Engineer: The target is an acetyltransferase (GNAT) domain-containing protein from Rhodospira.

Target sequence: MRLLAVPVEMAAALADHGFDALPPGLGISESRDFLVVAAIATQKLYAANGHEPPWIIYLAIDPGTNTVVGSCGFKAPCRDGTVEIASFTFPPFRGYGHGTAMTEALLNIARARPDVRRVIAHTRRRDGPACQILRGRGFQWSEPVDDPENGSVWRWIWASPPAGEHRS

Starting minibinder sequence: MFEFDEDDFDFLDEDQKNFLKFVLRKIFKRAFRSGGANGEEVAKKLEERLRFFRKNAEDLAELFDFFRFRQ

Here is the predicted structure of the unmutated complex.
Amino acid sequence: MRLLAVPVEMAAALADHGFDALPPGLGISESRDFLVVAAIATQKLYAANGHEPPWIIYLAIDPGTNTVVGSCGFKAPCRDGTVEIASFTFPPFRGYGHGTAMTEALLNIARARPDVRRVIAHTRRRDGPACQILRGRGFQWSEPVDDPENGSVWRWIWASPPAGEHRS
Amino acid sequence: MFEFDEDDFDFLDEDQKNFLKFVLRKIFKRAFRSGGANGEEVAKKLEERLRFFRKNAEDLAELFDFFRFRQ
Repeated sequence: MRLLAVPVEMAAALADHGFDALPPGLGISESRDFLVVAAIATQKLYAANGHEPPWIIYLAIDPGTNTVVGSCGFKAPCRDGTVEIASFTFPPFRGYGHGTAMTEALLNIARARPDVRRVIAHTRRRDGPACQILRGRGFQWSEPVDDPENGSVWRWIWASPPAGEHRS
Repeated sequence: MFEFDEDDFDFLDEDQKNFLKFVLRKIFKRAFRSGGANGEEVAKKLEERLRFFRKNAEDLAELFDFFRFRQ
């Protein structure tokens, strides 16, 4: 899985159907409408939280087909050792392991940063593909959340192993 | 001509509905700018976008939850 960073200008262009802002040769024909919606949402997120790499939004690219298959990233800059991630596989590309690949790619970014101790994610309150992906990548279900800012969701936590512990 | 019926999206919470309205408004403004005086072409384009939203409502709710706004 290759992650393409989404700069502020790229989000604005994509939100207005300006697909020329993408690198040439990317396959987008099956996902244009979802890509526009994701770009509009990315603009709202950047307006609220700023654009502070690497804690940003990415487009997920399948290297085998050079196709944009989804979007993923960090909802805000790291705070108090914690980052929150999310991913969205565009519906035409579901069932090929892209959600797992996006989650692993984001965890690699977070693990490369010594200031990150914990990664959180939220899912709807139903056991489904998103929960299976998080569980398979080492997230643990933590608690239900029901507040105005998160809605009605389940919280999942991935935490760095304590120093000096070995895991097999 | 064309109408966002909130009852088609009763399974969404208020923030999800507001997000979809915001997205639709941006797409609507673009269609008017690009369509010029051709009202029939603008109406057709907007119908296609609404059909997309109805067909994909649950998936779009997931996309909104990904981008959910904390302020």

Analyst: All structures and changes in binding discussed here are computed predictions, with nothing measured at the bench.

Engineer: What does Asp59→Tyr do in the binder's second helix?

Analyst: The variant is predicted to bind more tightly and becomes the incumbent. Asp59 lies against the target's Pro91 and forms a salt bridge with its Arg94. Tyrosine gives up that charge pairing but touches both residues and also reaches the target's Phe34 and Phe88. Covering this largely nonpolar patch with a ring is apparently worth more than the bridge.

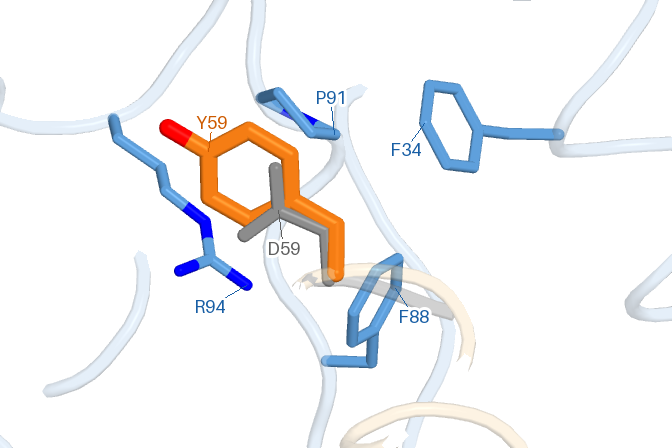
Asp59→Tyr beside target Phe34, Phe88, Pro91 and Arg94, with the old side chain gray, the new one orange and target residues blue. Only one of the repeated predictions is pictured each time, with dashes for its possible hydrogen bonds; the discussion ignores those that don't recur across predictions.

Engineer: With Tyr59 in place, what about Asp13→Ser in a loop, plus Ile27→Phe and Arg30→Ala in the first helix?

Analyst: The ranking is about the same, so the incumbent stays. Position 13 makes no lasting contact either way. Phe27 reaches the target's His17, Asp33, Val36 and Val37, where isoleucine has no stable partner. Ala30 still touches His17 but loses arginine's hydrogen bond to it and the salt bridge to target Asp16. Gain and loss may cancel.

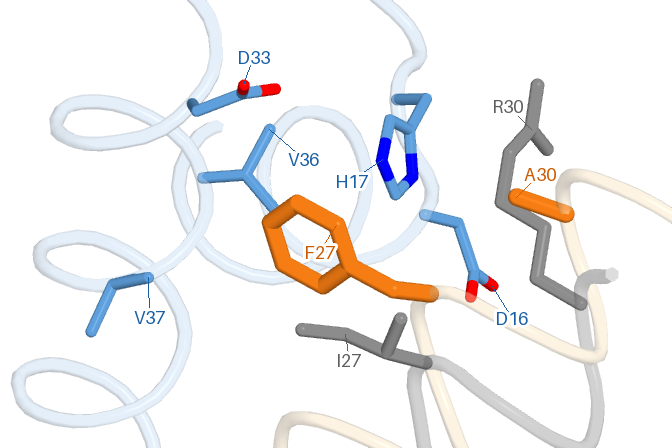
Arg30→Ala and Ile27→Phe with target Asp16, His17, Asp33, Val36 and Val37.

Engineer: And Phe22→Asp in the first helix, with Arg68→Lys in the tail loop?

Analyst: That variant ranks worse. Phe22 rests on the target's Ile40 and Lys44, whereas aspartate only forms a salt bridge with Lys44. Lys68 keeps the backbone hydrogen bond to target Lys75 but leaves Asn150, and the binder's Arg30 loses its bridge to Asp16. Lost packing could be the cost, though the replacements cannot be judged separately.

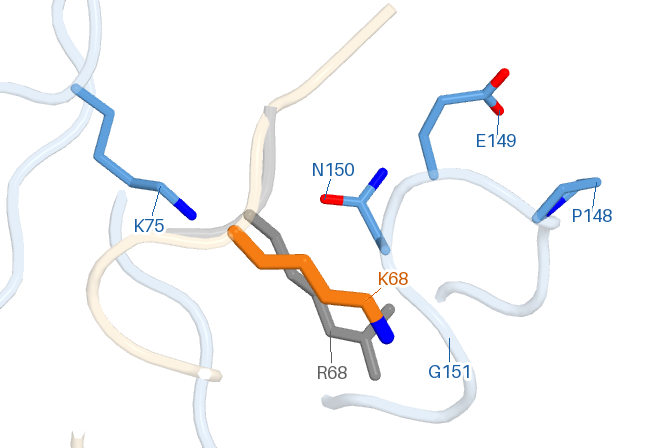
Arg68→Lys near target Lys75, Pro148, Glu149, Asn150 and Gly151.

Engineer: How do Phe52→Arg and Phe53→Ile in the second helix fare with Phe69→Lys in the tail?

Analyst: They rank far worse, and the complex cannot be modelled with confidence. In the incumbent, Phe52 covers the target's Asp33 and Phe34, Phe53 grazes Val37, and Phe69 sits on Ala48. Removing these rings and adding charges may disturb the interface or the binder's own fold.

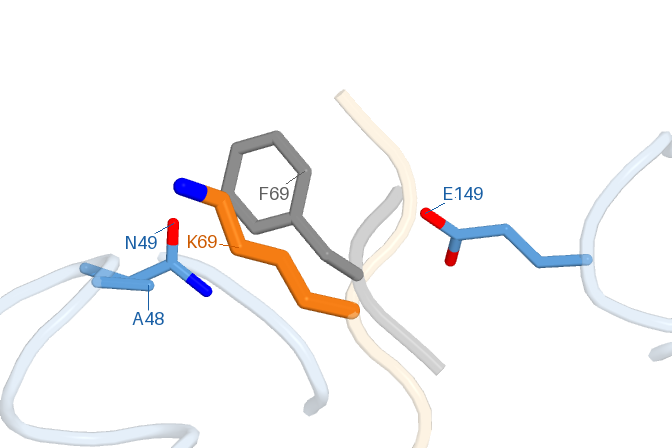
Phe69→Lys with target Ala48, Asn49 and Glu149.

Engineer: What if Phe22→Asp is paired with Ile27→Phe?

Analyst: Predicted binding is essentially unchanged, and the incumbent stands. Asp22 again trades packing for a salt bridge to target Lys44, while Phe27 again covers the target's His17, Asp33, Val36 and Val37. The new ring may compensate for the missing one.

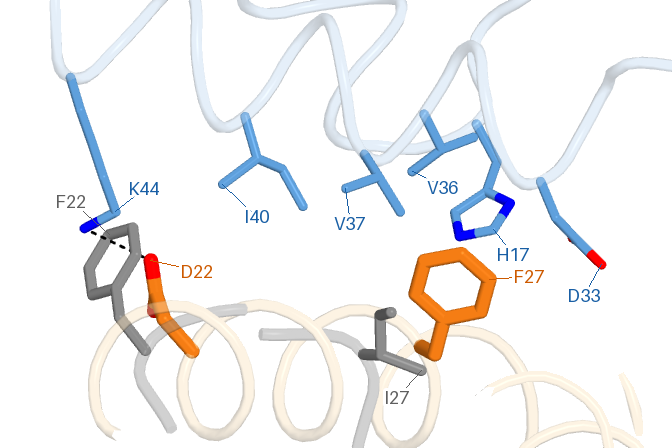
Ile27→Phe and Phe22→Asp with target His17, Asp33, Val36, Val37, Ile40 and Lys44.

Engineer: What comes of Lys26→Arg and Ile27→Phe, together with Phe66→Thr late in the second helix?

Analyst: This variant ranks better, and all three replacements carry forward. Arg26 keeps lysine's contact with target Ile40, reaches Ala15 and hydrogen-bonds to Gln43. Phe27 fills the same patch as before. Thr66 retains only the target's Ala86 and Ser87, giving up Ile57, Ser71, Cys72, Lys75 and Phe88, while the binder's Phe67 gains Ser71. A large ring at 66 is evidently dispensable here, but no single replacement can claim the gain.

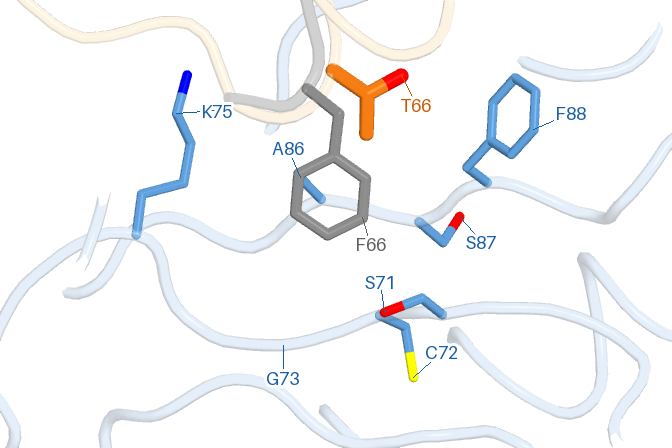
Phe66→Thr among target Ser71, Cys72, Lys75, Ala86, Ser87 and Phe88.

Engineer: How does Leu60→Ile, in the second helix, compare with that incumbent?

Analyst: It ranks about level and is not kept. Leucine nestles against the target's Phe34 and Val37, which isoleucine only brushes. The binder's Phe19 and Phe67 pick up contacts elsewhere, perhaps offsetting the looser fit.

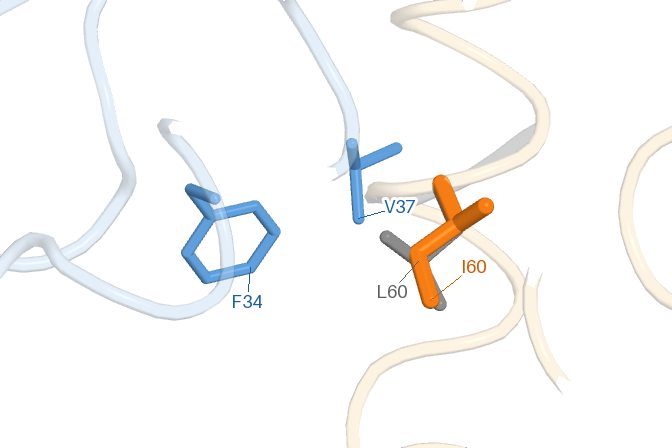
Leu60→Ile beside target Phe34 and Val37.

Engineer: And Arg49→Asn with Phe64→Tyr, both in that helix?

Analyst: Tighter binding is predicted, making this the new incumbent. Arg49 loses its salt bridge to target Asp33, and neither Asn49 nor either ring at 64 holds a contact with the target. The binder's Phe67 gains target Phe88, while its Arg68 leaves Glu149. These contacts don't readily explain the improvement.

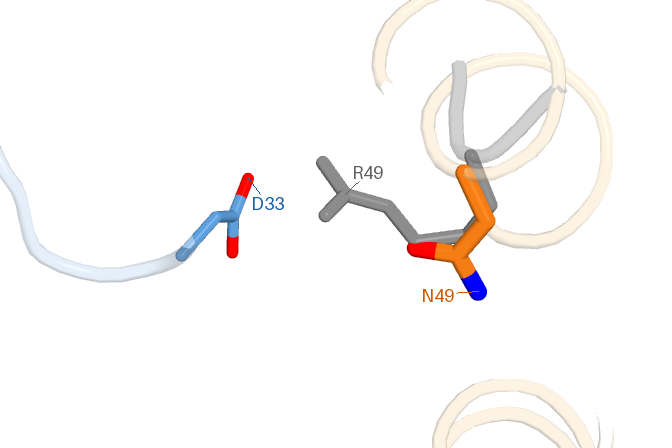
Arg49→Asn near target Asp33.

Engineer: What happens with Leu63→Lys, also in the second helix?

Analyst: The variant is predicted to bind far more weakly. Leu63 fits among the target's Val37, Ala38 and Phe88. Lysine keeps the latter two and hydrogen-bonds to target Ser71, but loses Val37. One likely reason is that a hydrogen bond poorly repays placing a charge in such nonpolar surroundings. As the only replacement, it shows how sensitive this position is.

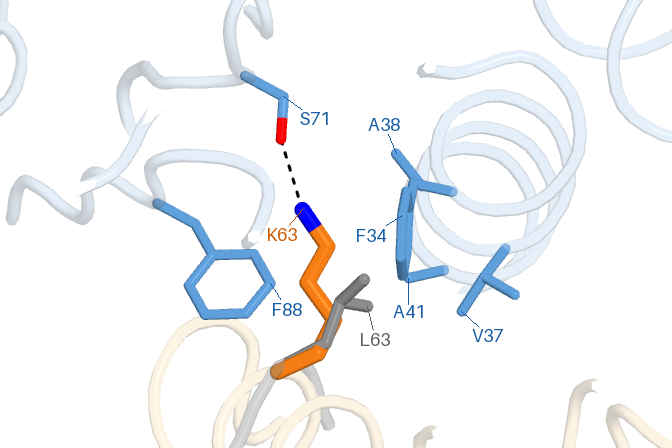
Leu63→Lys among target Phe34, Val37, Ala38, Ala41, Ser71 and Phe88.

Engineer: What about Phe69→Pro in the tail?

Analyst: There is no real change in rank, so Phe69 stays. Its ring lies on the target's Lys44, Leu45 and Ala48, and proline still reaches Leu45 and Ala48. A smaller nonpolar residue seems sufficient, even though the binder's Arg68 and Arg70 lose their contacts with target Pro148 and Glu149, respectively.

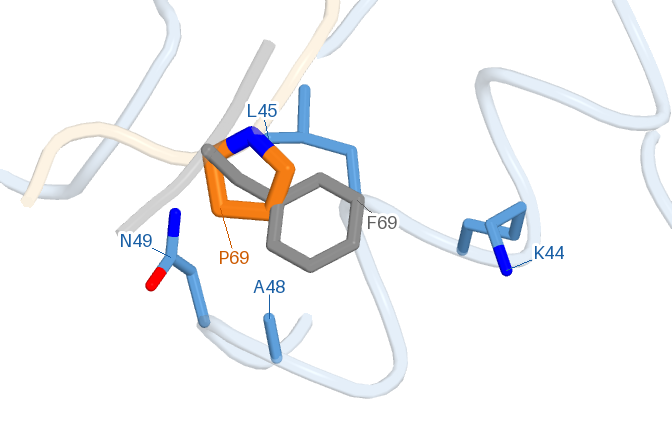
Phe69→Pro with target Lys44, Leu45, Ala48 and Asn49.

Engineer: How does Arg68→Lys do by itself?

Analyst: It ranks much like the incumbent, which is retained. Lysine preserves the backbone hydrogen bond to target Lys75 and the contact with Asn150, dropping the hydrogen bond to Pro148's backbone. Either long, positive side chain appears to serve. That points toward Asp22 in the earlier pairing that ranked worse, although the background differs.

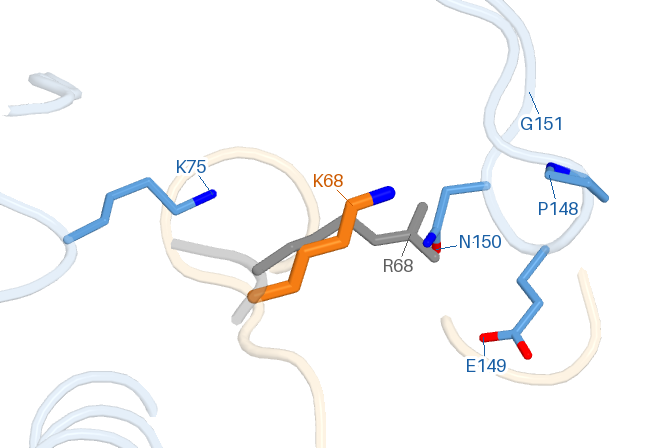
Arg68→Lys beside target Lys75, Pro148, Glu149 and Asn150.

Engineer: Suppose Asp15→Gly, in the first helix, joins Leu60→Ile and Arg68→Lys?

Analyst: Predicted binding again holds steady, and nothing is carried forward. Position 15 has no persistent target partner, and Ile60 only skims the target's Phe34 and Val37. Lys68 keeps its link to target Lys75 and hydrogen-bonds to the backbone of Glu149 instead of Pro148. Replacements tolerated separately at 60 and 68 are also tolerated together.

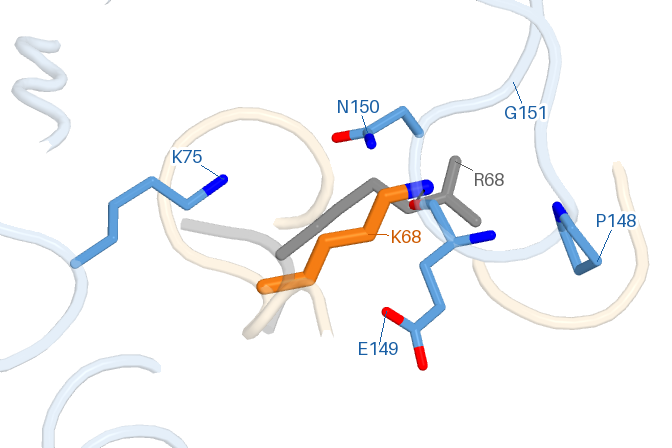
Arg68→Lys with target Lys75 and the stretch from Pro148 to Gly151.

Engineer: What of Arg30→Leu, Glu62→Pro in the second helix, and Phe69→Tyr?

Analyst: Together they rank far worse. Leu30 touches target His17 as arginine does. Glu62 lies on the target's Phe88 and forms a salt bridge with Arg94, but proline loses the bridge and only grazes Phe88 and Arg124. Tyr69 leaves the target's Lys44, Leu45 and Ala48 for Asn49. Proline lacks the backbone hydrogen a helix needs, so it is a plausible culprit, especially as the binder's Tyr59 and Leu60 both lose target Phe34.

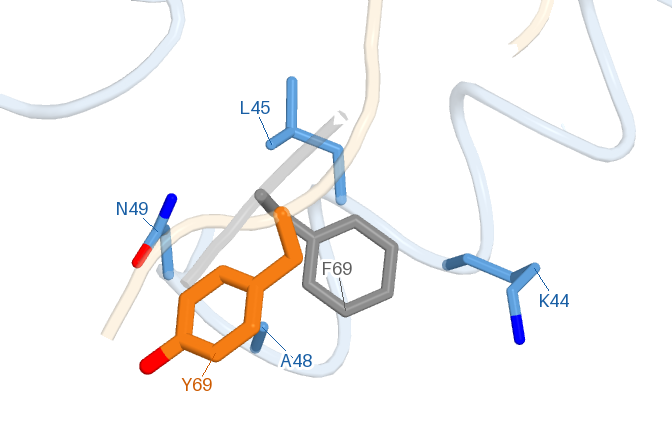
Phe69→Tyr near target Lys44, Leu45, Ala48 and Asn49.

Engineer: How about Phe27→Asn with Phe52→Trp?

Analyst: Weaker binding is predicted. Asn27 just reaches target His17, abandoning Asp33, Val36 and Val37. Trp52 keeps the target's Asp33 and Phe34 and adds Val37, while the binder's Arg26 loses its hydrogen bond to Gln43. The larger ring at 52 may fail to make up for the bare patch at 27, or may carry its own cost.

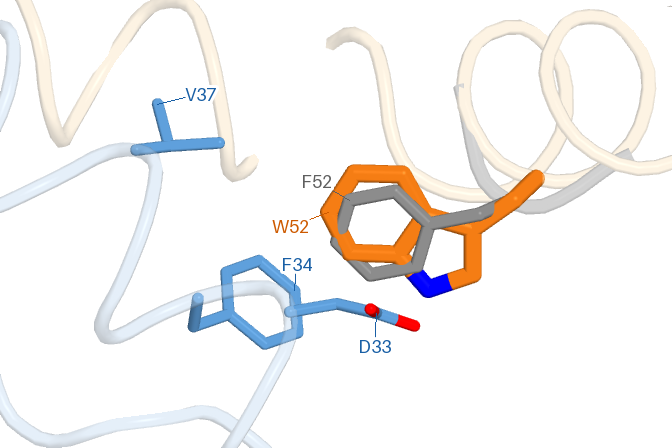
Phe52→Trp against target Asp33, Phe34 and Val37.

Engineer: And Phe19→Arg in the first helix, with Arg68→Glu?

Analyst: The variant ranks far worse, with no reliable placement on the target. The incumbent's Phe19 lies across the target's Val37, Ala41 and Lys44, an unpromising place for a positive charge. Glutamate at 68 would bring a negative charge near target Glu149 and the backbone oxygen of Pro148. Either could be responsible.

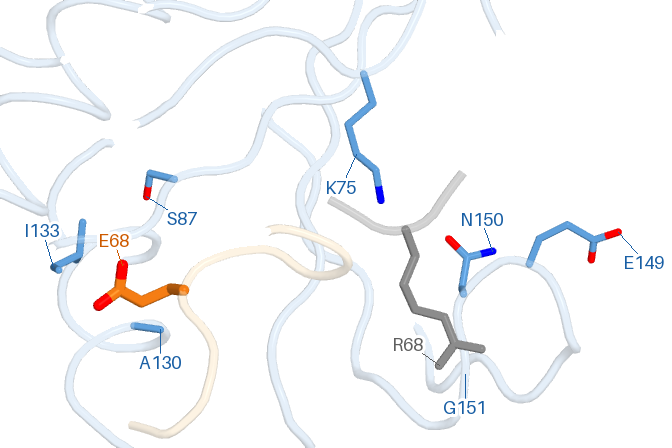
Arg68→Glu, with the variant overlaid on the earlier design's pose, near target Lys75, Ser87, Glu149 and Asn150.

Engineer: What do Leu60→Asn, Phe67→Gly and Arg70→Tyr do at the binder's C-terminal end?

Analyst: They give much weaker predicted binding, and the binder shifts on the target. Asn60 keeps target Val37 but loses Phe34. Phe67 sits among the target's Ala41, Ile57, Ser71 and Phe88, whereas glycine scarcely meets Ala41 and Leu45. Tyr70 leaves target Glu149 for glancing contacts with Lys75, Glu84 and His122. Stripping nonpolar bulk from the second helix probably unseats it.

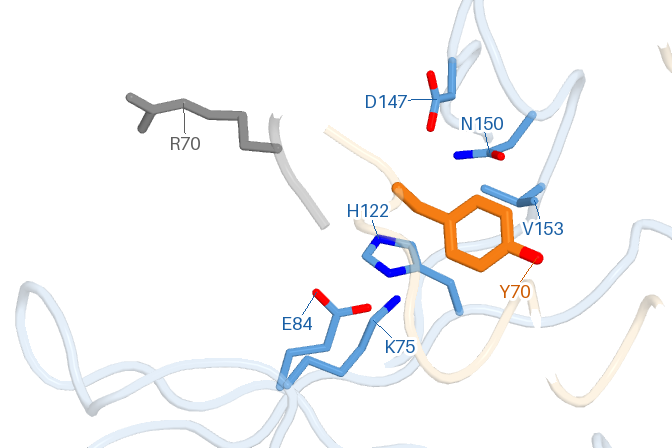
Arg70→Tyr, with the old binder overlaid on the new pose, near target Lys75, Glu84 and His122.

Engineer: What is the result of Phe22→Trp with Arg68→Gln?

Analyst: It ranks worse than the incumbent. Trp22 keeps target Ile40 but loses Lys44. Gln68 gives up the target's Lys75, Pro148 and Asn150 and merely brushes Leu45, which the binder's Phe69 no longer touches. Unlike lysine, glutamine seems unable to hold the tail in place, though tryptophan may share the blame.

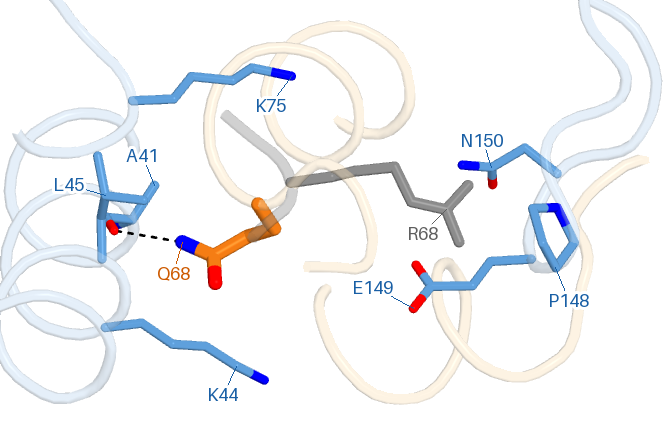
Arg68→Gln with target Leu45, Lys75, Pro148, Glu149 and Asn150.

Engineer: What about the binder's own Lys44→Arg, in its second helix, alongside Arg68→Lys?

Analyst: The two designs rank about equally, so the incumbent remains. Neither side chain at binder position 44 engages the target consistently, and Lys68 again holds the target's Lys75 and Asn150. Both replacements conserve charge, which may be why so little changes.

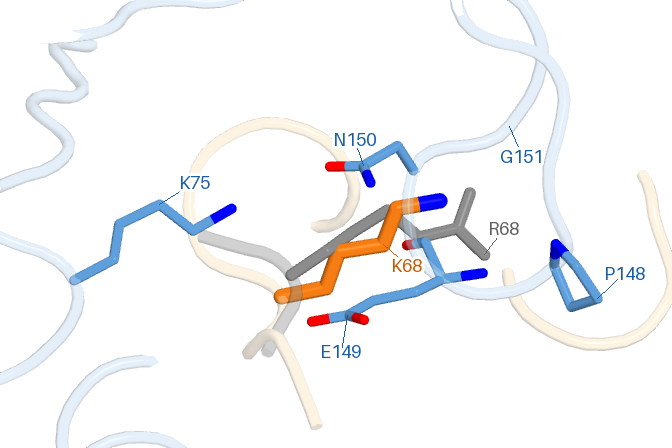
Arg68→Lys next to target Lys75, Pro148, Glu149, Asn150 and Gly151.

Engineer: And Phe27→Gln with Asn56→Thr and Glu62→Tyr?

Analyst: That combination ranks far worse and yields no trustworthy arrangement of the complex. It removes the ring covering the target's His17, Asp33, Val36 and Val37, alters Asn56 where it meets target Phe34, and eliminates Glu62's charge pairing with target Arg94. Both variants that replace Glu62 fare very badly, but each carries other replacements.

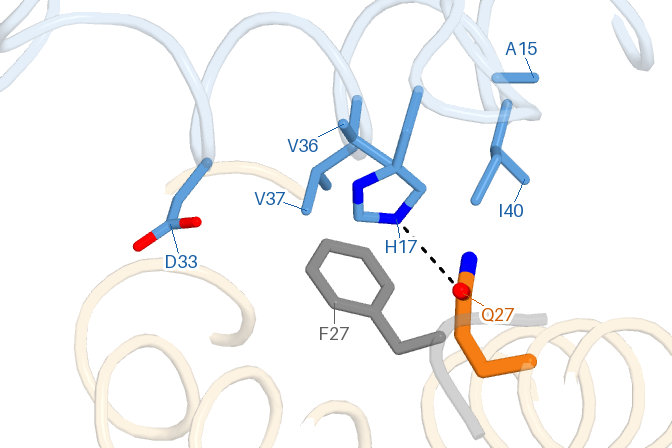
Phe27→Gln with target Ala15, His17, Asp33, Val36, Val37 and Ile40.

Engineer: Which design comes out best overall?

Analyst: It is the incumbent carrying Lys26→Arg, Ile27→Phe, Arg49→Asn, Asp59→Tyr, Phe64→Tyr and Phe66→Thr. It ranks far better than the start, and its interface is modelled with confidence.

Final sequence: MFEFDEDDFDFLDEDQKNFLKFVLRRFFKRAFRSGGANGEEVAKKLEENLRFFRKNAEYLAELYDTFRFRQ

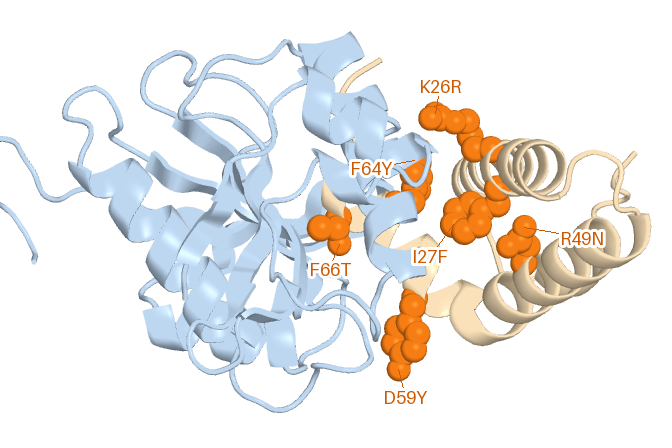
The final complex, with the target pale blue, the binder pale orange and side chains that differ from the start shown as orange spheres.

Engineer: So what does this target want from a binder?

Analyst: The predictions favor nonpolar cover along the target helix bearing Phe34, Val37, Ile40 and Ala41, extending to Phe88 and Pro91. The binder's first helix supplies Phe19, Phe22, Val23 and Phe27, and its second supplies Phe52, Tyr59, Leu60, Leu63 and Phe67. Single replacements give the clearest evidence: tyrosine over aspartate at 59, leucine over lysine at 63, and either leucine or isoleucine at 60. Threonine suffices at 66, and proline can stand in for Phe69.

Around that core, the favored design pairs binder Arg26 with target Gln43, Arg33 with Asp16, and Glu62 with Arg94, and accepts arginine or lysine at 68. Salt bridges are not automatically valuable, since those from binder positions 49 and 59 disappear as the ranking improves. The predictions argue against a charge at 63 and, less directly because replacements come in groups, against charges at 19 or 52, polar residues at 27, proline at 62, glycine at 67, and losing the positive charge at 68.